Client: I have a 69-residue minibinder against the bacterial UPF0102 protein XF_0554.

The target sequence is: MLNRRECGAAVEVAARRHLERAGLRWLASNVCFRGGELDLVMYDVMSVVFVEVRYRQQENHGSAAQSVDRRKRRKLVMAAQLFLQRHPFLAQVPCRFDVVEGAGRPLQLHWIRDAFRLDDC

The starting design is: SEVRRLIRKILRFARSFKKRIRSFREKYESEGASREELESFAEEVRLFLPMMGSSLEALREAIERALRQ

This is the structural model for those sequences.
């Protein structure tokens, strides 16, 4: 039986696999900066895709592909900007933010492409 | 065409990375590189490989689609 941390790690692995099956390439996981963390960094044909992975314990939320709240978005944008600064060759590569939400048993994934933009803060 | 767009994007991406390699080489030859600078460059190379690979795979698929026309 999985505890909360093990469940979150399992959802992240499942999210990565789901995206890889859709053709995205993995670049990095759990990239930490002061003030923020990037769950997954993927690549989709000339775009860097920053993916937030979420797990909901109850499906009664209607699988609402809920927008990441404003404070969390600011942290993700800051972390993404730091990631891009660390790798200058990516300066002109477009990026986007996606969300993958896992819920239920068996685990169901809902992928929200282009969930928000750099200027959503 | 899709093939032409992908070729252009791949060439631009390759030029961007080539500039990074040249910049690193110039720094290394003039001053040497710290451990941190070497580790940072190694990470950039690690990132480049899957990104270029994915882009080339997309180009191959686009060419295959064009050949079926």
């Amino acid at each position: 039986m999985l505890n909360r941390r093990e469940c979150g790690a399992a959802v992240e692995v499942a999210a990565r696999r789901h995206l890889e099956r859709a053709g995205l390439r993995w670049l990095a996981s759990n990239v930490c900066f002061r003030g923020g963390e990037l769950d997954l960094v993927m690549y989709d044909v000339m775009s860097v895709v920053f993916v937030e992975v979420r797990y909901r314990q109850q499906e009664n939320h209607g699988s609402a592909a809920q927008s990441v709240d404003r404070r969390k978005r600011r942290k993700l944008v800051m972390a993404a900007q730091l990631f891009l600064q660390r790798h200058p060759f990516l300066a002109q590569v477009p990026c986007r933010f996606d969300v993958v939400e896992g819920a239920g048993r068996p685990l169901q994934l809902h992928w929200i492409r282009d969930a928000f933009r750099l200027d959503d803060c | 065409s899709e093939v032409r767009r992908l070729i252009r994007k791949i060439l631009r991406f390759a030029r961007s990375f080539k500039k990074r390699i040249r910049s690193f080489r110039e720094k290394y030859e003039s001053e040497g590189a710290s451990r941190e600078e070497l580790e940072s460059f190694a990470e950039e190379v690690r990132l480049f490989l899957p990104m270029m690979g994915s882009s080339l795979e997309a180009l191959r698929e686009a060419i295959e689609r064009a050949l079926r026309q």

How does it sit on the target?

Consultant: All structures and binding outcomes here are computed predictions, not experimental measurements. The binder presents two helices. On helix 1, K9 rests against target M46, F13 against target F89 and V93, and F17 against F89, whose backbone forms a hydrogen bond with binder S16.

On helix 2, E44 and F48 also meet target F89, while binder L47, P50 and M51 gather around target L27. Binder R46 hydrogen-bonds to the backbone of that leucine. Farther along, binder S55 hydrogen-bonds to target Y43, and binder E57 forms a salt bridge with target R25. Each candidate is compared with the reference, the best design so far, beginning with this one.

Client: What does K9→V do, where the binder's lysine lies against target M46?

Consultant: Predicted binding is about the same, so the reference stays. Valine still touches M46, suggesting that it can stand in for the hydrocarbon stretch of the lysine. Elsewhere, helix 1 loses contacts with target F89, while binder F13 picks up target Y43.

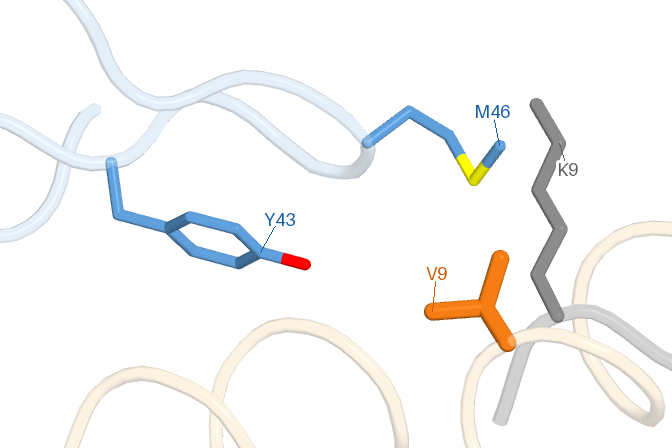
K9→V near target Y43 and M46, with the old side chain in gray, the new one in orange and target residues in blue. Dashes in these pictures mark polar contacts in a single prediction; the text follows the consensus of the predictions, so the two can differ.

Client: On helix 2, binder F48 leans on target F89. What about F48→I?

Consultant: Predicted binding is weaker. The binder cannot be placed reliably, so its new contacts are unknown. A short, branched isoleucine probably cannot reproduce the contact between two aromatic rings.

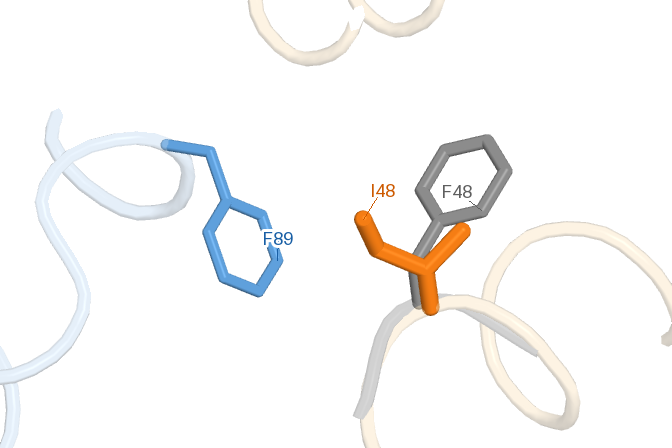
F48→I beside target F89.

Client: And F48→L, at that same contact with target F89?

Consultant: This also weakens predicted binding, again with no dependable arrangement of the complex. Leucine branches farther from the backbone and suits helices well, so the missing ring is a likelier cause than the branching.

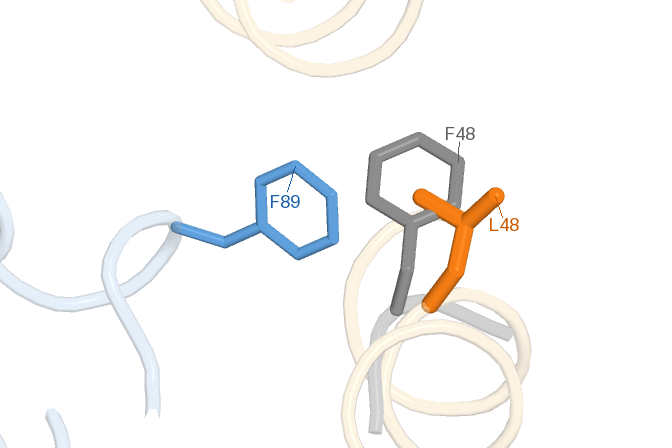
F48→L beside target F89.

Client: Binder M51, on helix 2, sits among target L27, Y43 and L90. How does M51→F fare?

Consultant: The candidate is predicted to bind more weakly, and its position on the target is uncertain. Methionine can bend to fit between neighbors, whereas a rigid ring may be too wide for this space.

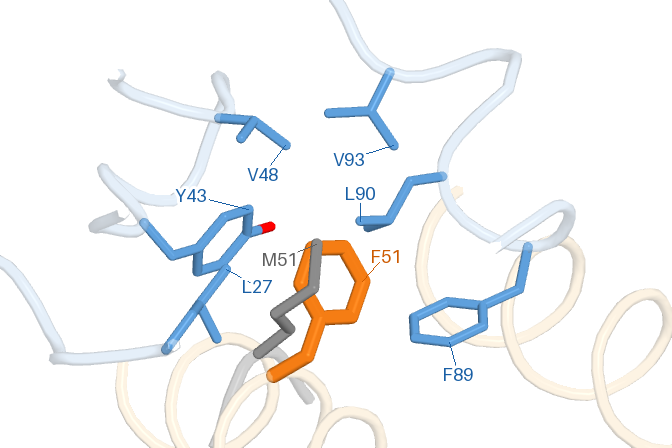
M51→F among target L27, Y43, V48, F89, L90 and V93.

Client: What happens with F13→W on helix 1, where the phenylalanine touches target F89 and V93?

Consultant: Binding comes out weaker in the prediction, with no trustworthy placement to inspect. Tryptophan's double ring may need more room than this part of the interface offers.

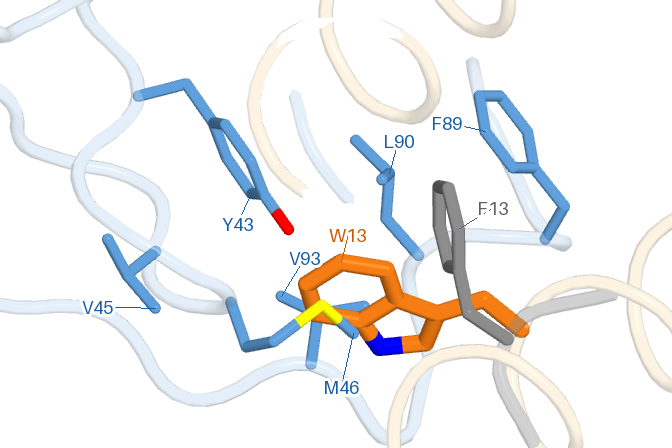
F13→W laid onto the earlier design's pose, with target Y43, F89, L90 and V93 among the residues drawn.

Client: And if F13→M replaces that same ring against target F89 and V93?

Consultant: Predicted binding is essentially unchanged, and the reference keeps F13. The methionine only grazes target Y43, while binder M51 gains contact with target F89, perhaps compensating. This position seems to tolerate a slimmer side chain more readily than a bulkier one.

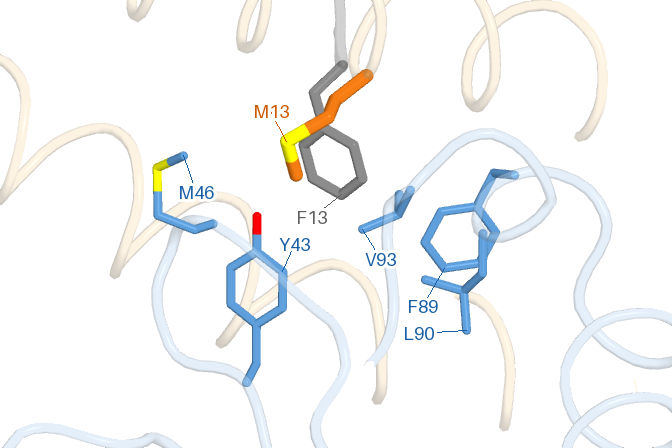
F13→M near target Y43, M46, F89, L90 and V93.

Client: One turn along, binder F17 also rests on target F89. What does F17→K give?

Consultant: It gives weaker predicted binding, and no clear binding geometry emerges. The likely cost is trading a ring that helps cover F89 for a flexible, charged side chain that prefers water.

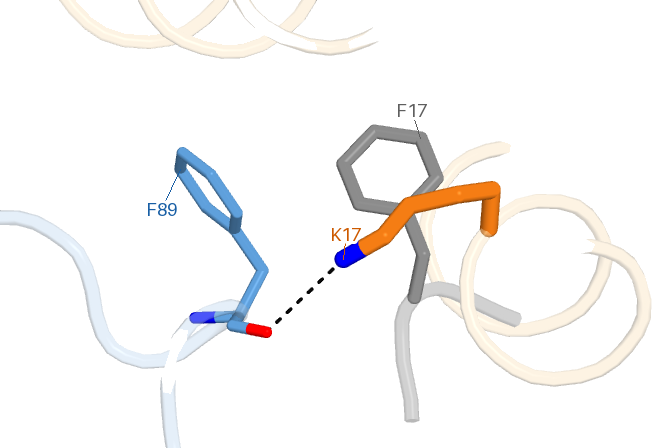
F17→K beside target F89.

Client: Binder E44, on helix 2, lies against target H87 and F89. What about E44→Y?

Consultant: Predicted binding stays level, so the change is not kept. Tyrosine contacts target F89 but no longer H87. Binder M51 gains target F89 and V93, while binder S16 and F17 lose their hold on F89, so the gains and losses may cancel.

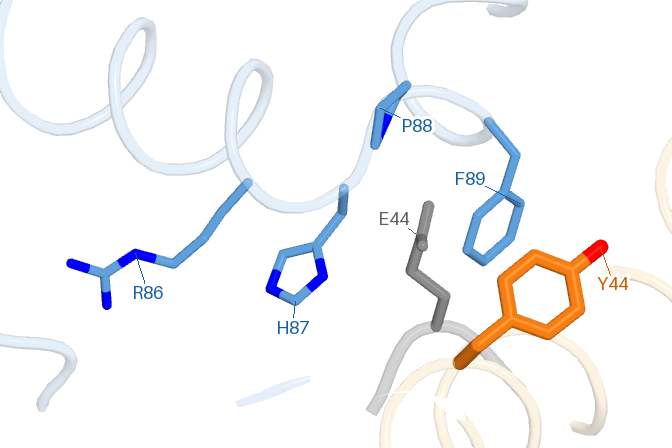
E44→Y near target R86, H87, P88 and F89.

Client: Binder L47 spans target L27 and H87 from the same helix. How does L47→I compare?

Consultant: There is little difference in predicted binding, and the reference stands. Isoleucine keeps both partners and adds target F83 and F89, but helix 1 trades some contacts and loses the S16 hydrogen bond. A hydrophobic residue of the same size apparently serves about equally well.

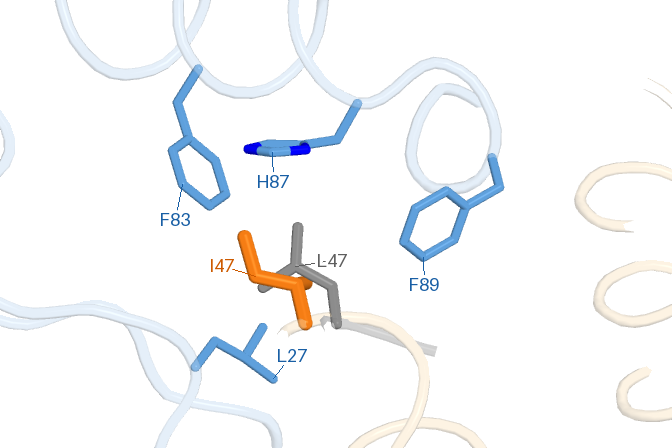
L47→I among target L27, F83, H87 and F89.

Client: What about L47→Y, in that same spot between target L27 and H87?

Consultant: Here predicted binding is weaker, and the modelled complex is too uncertain to read contacts from. A site that accepts leucine and isoleucine may lack room for a long ring, or a partner for its hydroxyl.

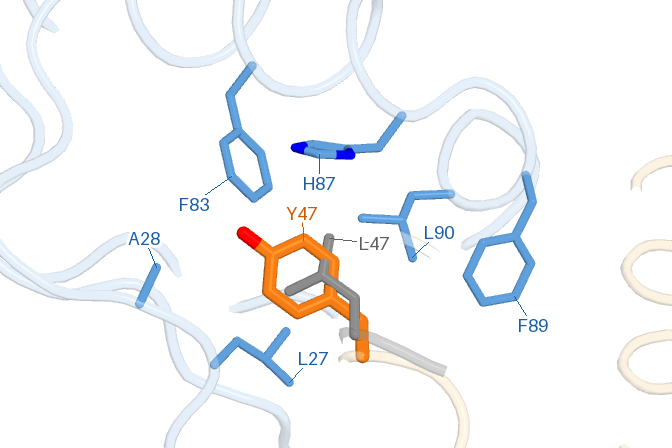
L47→Y near target L27, A28, F83, H87, F89 and L90.

Client: Returning to binder F48 and its contact with target F89, what does F48→W do?

Consultant: Predicted binding holds steady, leaving the starting design as the reference. Tryptophan still meets F89, although some surrounding contacts shift. Set beside isoleucine and leucine, this suggests that the position needs an aromatic face.

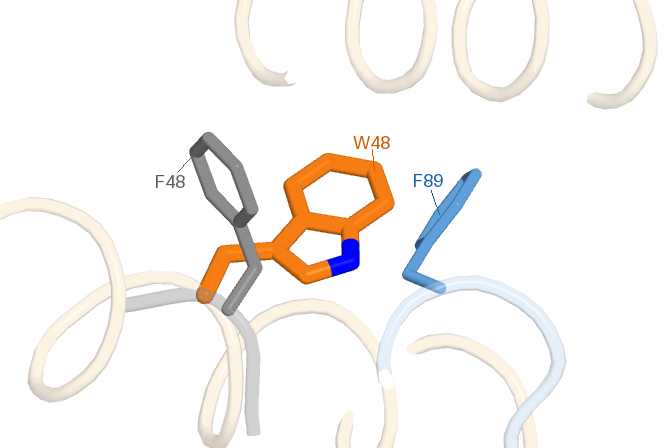
F48→W beside target F89.

Client: And E44→D, shortening the binder glutamate that touches target H87 and F89?

Consultant: Predicted binding is much stronger, and this candidate becomes the reference. Aspartate stays against F89 and now hydrogen-bonds to H87. The charge is the same, so geometry is the likely reason: with one less methylene, the carboxylate may sit at a better distance from the histidine and have less flexibility to lose. Neither glutamate nor tyrosine makes that bond.

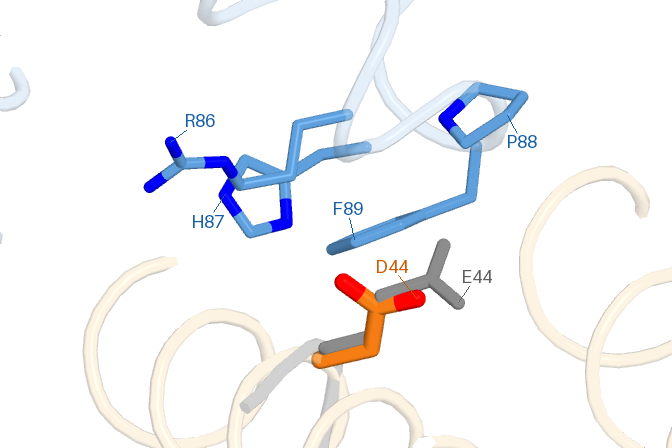
E44→D near target R86, H87, P88 and F89.

Client: With D44 in place, what about S55→E on helix 2, where the serine hydrogen-bonds to target Y43?

Consultant: That makes predicted binding far weaker, so S55 stays. Glutamate still hydrogen-bonds to Y43 and also presses against its ring and target V45, so the contacts alone do not explain the loss. One possibility is the cost of stripping water from a charged group in these largely nonpolar surroundings.

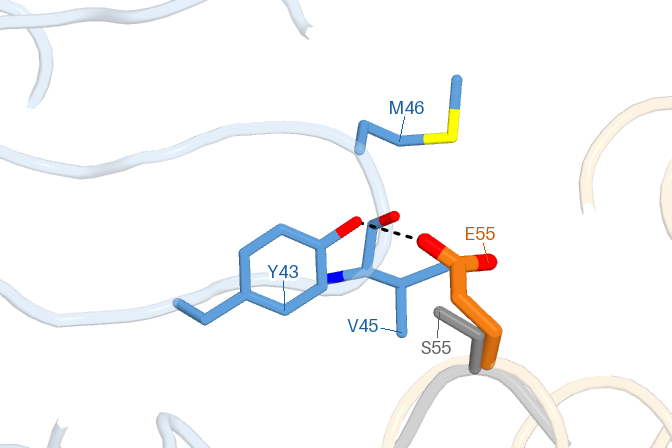
S55→E near target Y43, V45 and M46.

Client: Binder R46, also on helix 2, hydrogen-bonds to the backbone of target L27. What follows from R46→L?

Consultant: Predicted binding is much as before, and R46 is retained. Leucine finds no lasting partner, and the salt bridge from binder E57 to target R25 disappears. Binder E43, however, forms one with target R86, which may offset those losses.

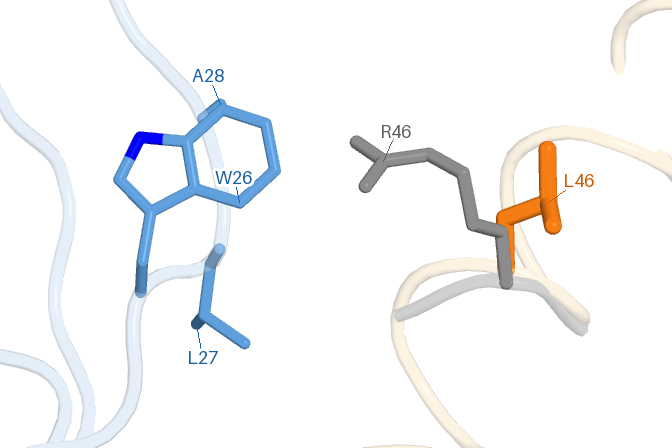
R46→L near target W26, L27 and A28.

Client: On helix 1, binder R20 only brushes target F89. How does R20→I turn out?

Consultant: The prediction is for much weaker binding, and the change is dropped. Isoleucine does settle against F89, as does binder L47, so the contacts offer no explanation. Arginine may matter for its charge, or because it favors a helix more than isoleucine does.

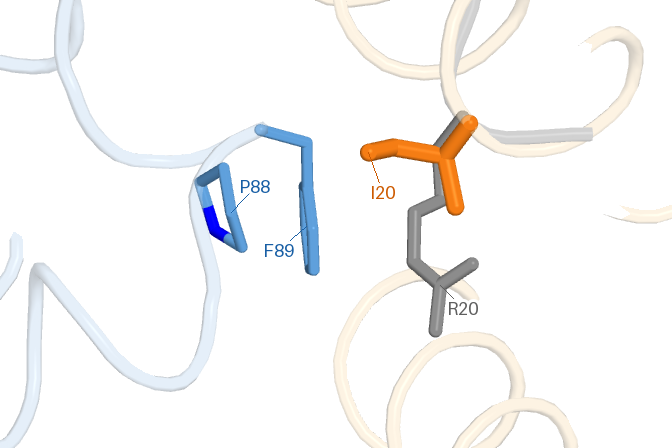
R20→I beside target P88 and F89.

Client: In the current reference, binder P50 on helix 2 makes only glancing contact with target R25, W26 and L27. What about P50→V?

Consultant: Predicted binding is stronger, making E44→D/P50→V the reference. Valine rests on target L27, and other binder residues gain partners: F13 reaches target L90, L47 reaches target F89, and M51 reaches target V93. Proline lacks the backbone NH used in helical hydrogen bonds, so replacing it may let a more regular helix seat the whole face better.

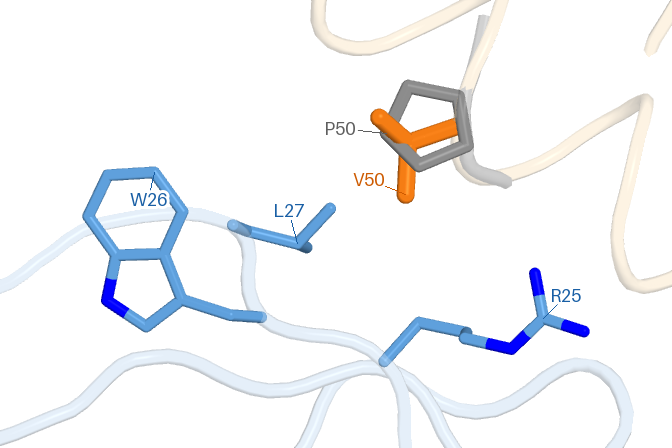
P50→V near target R25, W26 and L27.

Client: Binder K9 still lies against target M46. What does K9→F do?

Consultant: It strengthens predicted binding and is carried into the reference. Phenylalanine keeps the M46 contact and extends to target Y43 and V93. The ring probably bridges a hydrophobic patch that neither lysine nor the small valine spans, although valine appears only in the starting background.

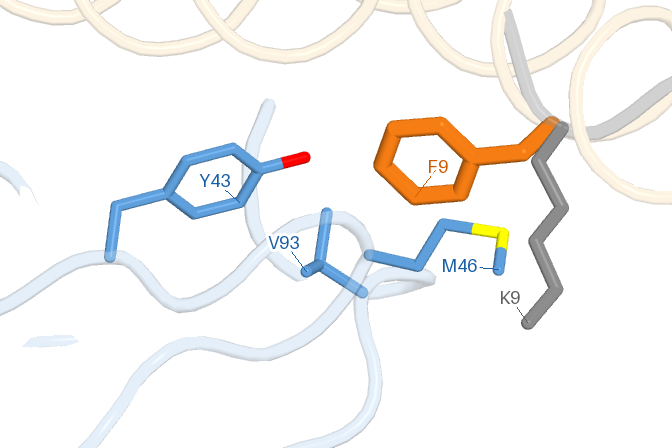
K9→F among target Y43, M46 and V93.

Client: Binder L49, on helix 2, has no consistent contact with the target. What about L49→S?

Consultant: Predicted binding hardly moves, and the reference keeps leucine. Serine does not engage the target either, which probably explains the indifference.

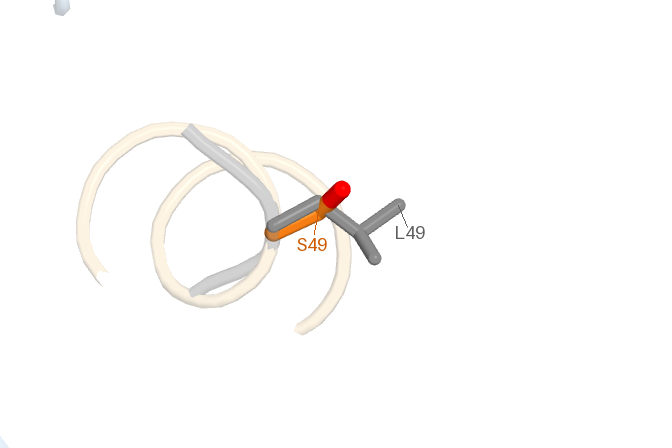
L49→S, with no target residue close enough to be drawn.

Client: Which design is best overall?

Consultant: It is K9→F/E44→D/P50→V, with much stronger predicted binding than the start and a confidently modelled interface.

Its sequence is: SEVRRLIRFILRFARSFKKRIRSFREKYESEGASREELESFAEDVRLFLVMMGSSLEALREAIERALRQ

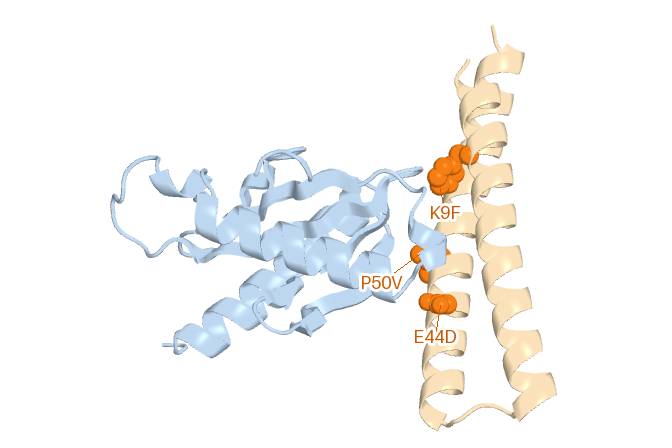
The whole final complex, with the target in pale blue, the binder in pale orange and the side chains that differ from the start as orange spheres.

Client: So what does this target want from a binder?

Consultant: The predictions favor a closely fitted hydrophobic face over target L27, Y43, M46, F89, L90 and V93. On the binder, that means phenylalanine at 9 and 17, an aromatic ring at 48, and phenylalanine or methionine at 13. Around target L27, they favor leucine or isoleucine at binder position 47, valine over proline at 50, and flexible methionine at 51.

They also favor short polar side chains at two hydrogen bonds: binder D44 to target H87, and binder S55 to target Y43. Binder positions 46 and 49 look more forgiving, on the evidence of a single change each.

The things to avoid on the binder are bulkier rings at 13, 47 and 51, aliphatic replacements at 48, lysine at 17, and especially glutamate at 55 or isoleucine in place of R20. Those two add contacts yet sharply weaken predicted binding, so the predictions favor matching each site's size and polarity over simply touching more of the target.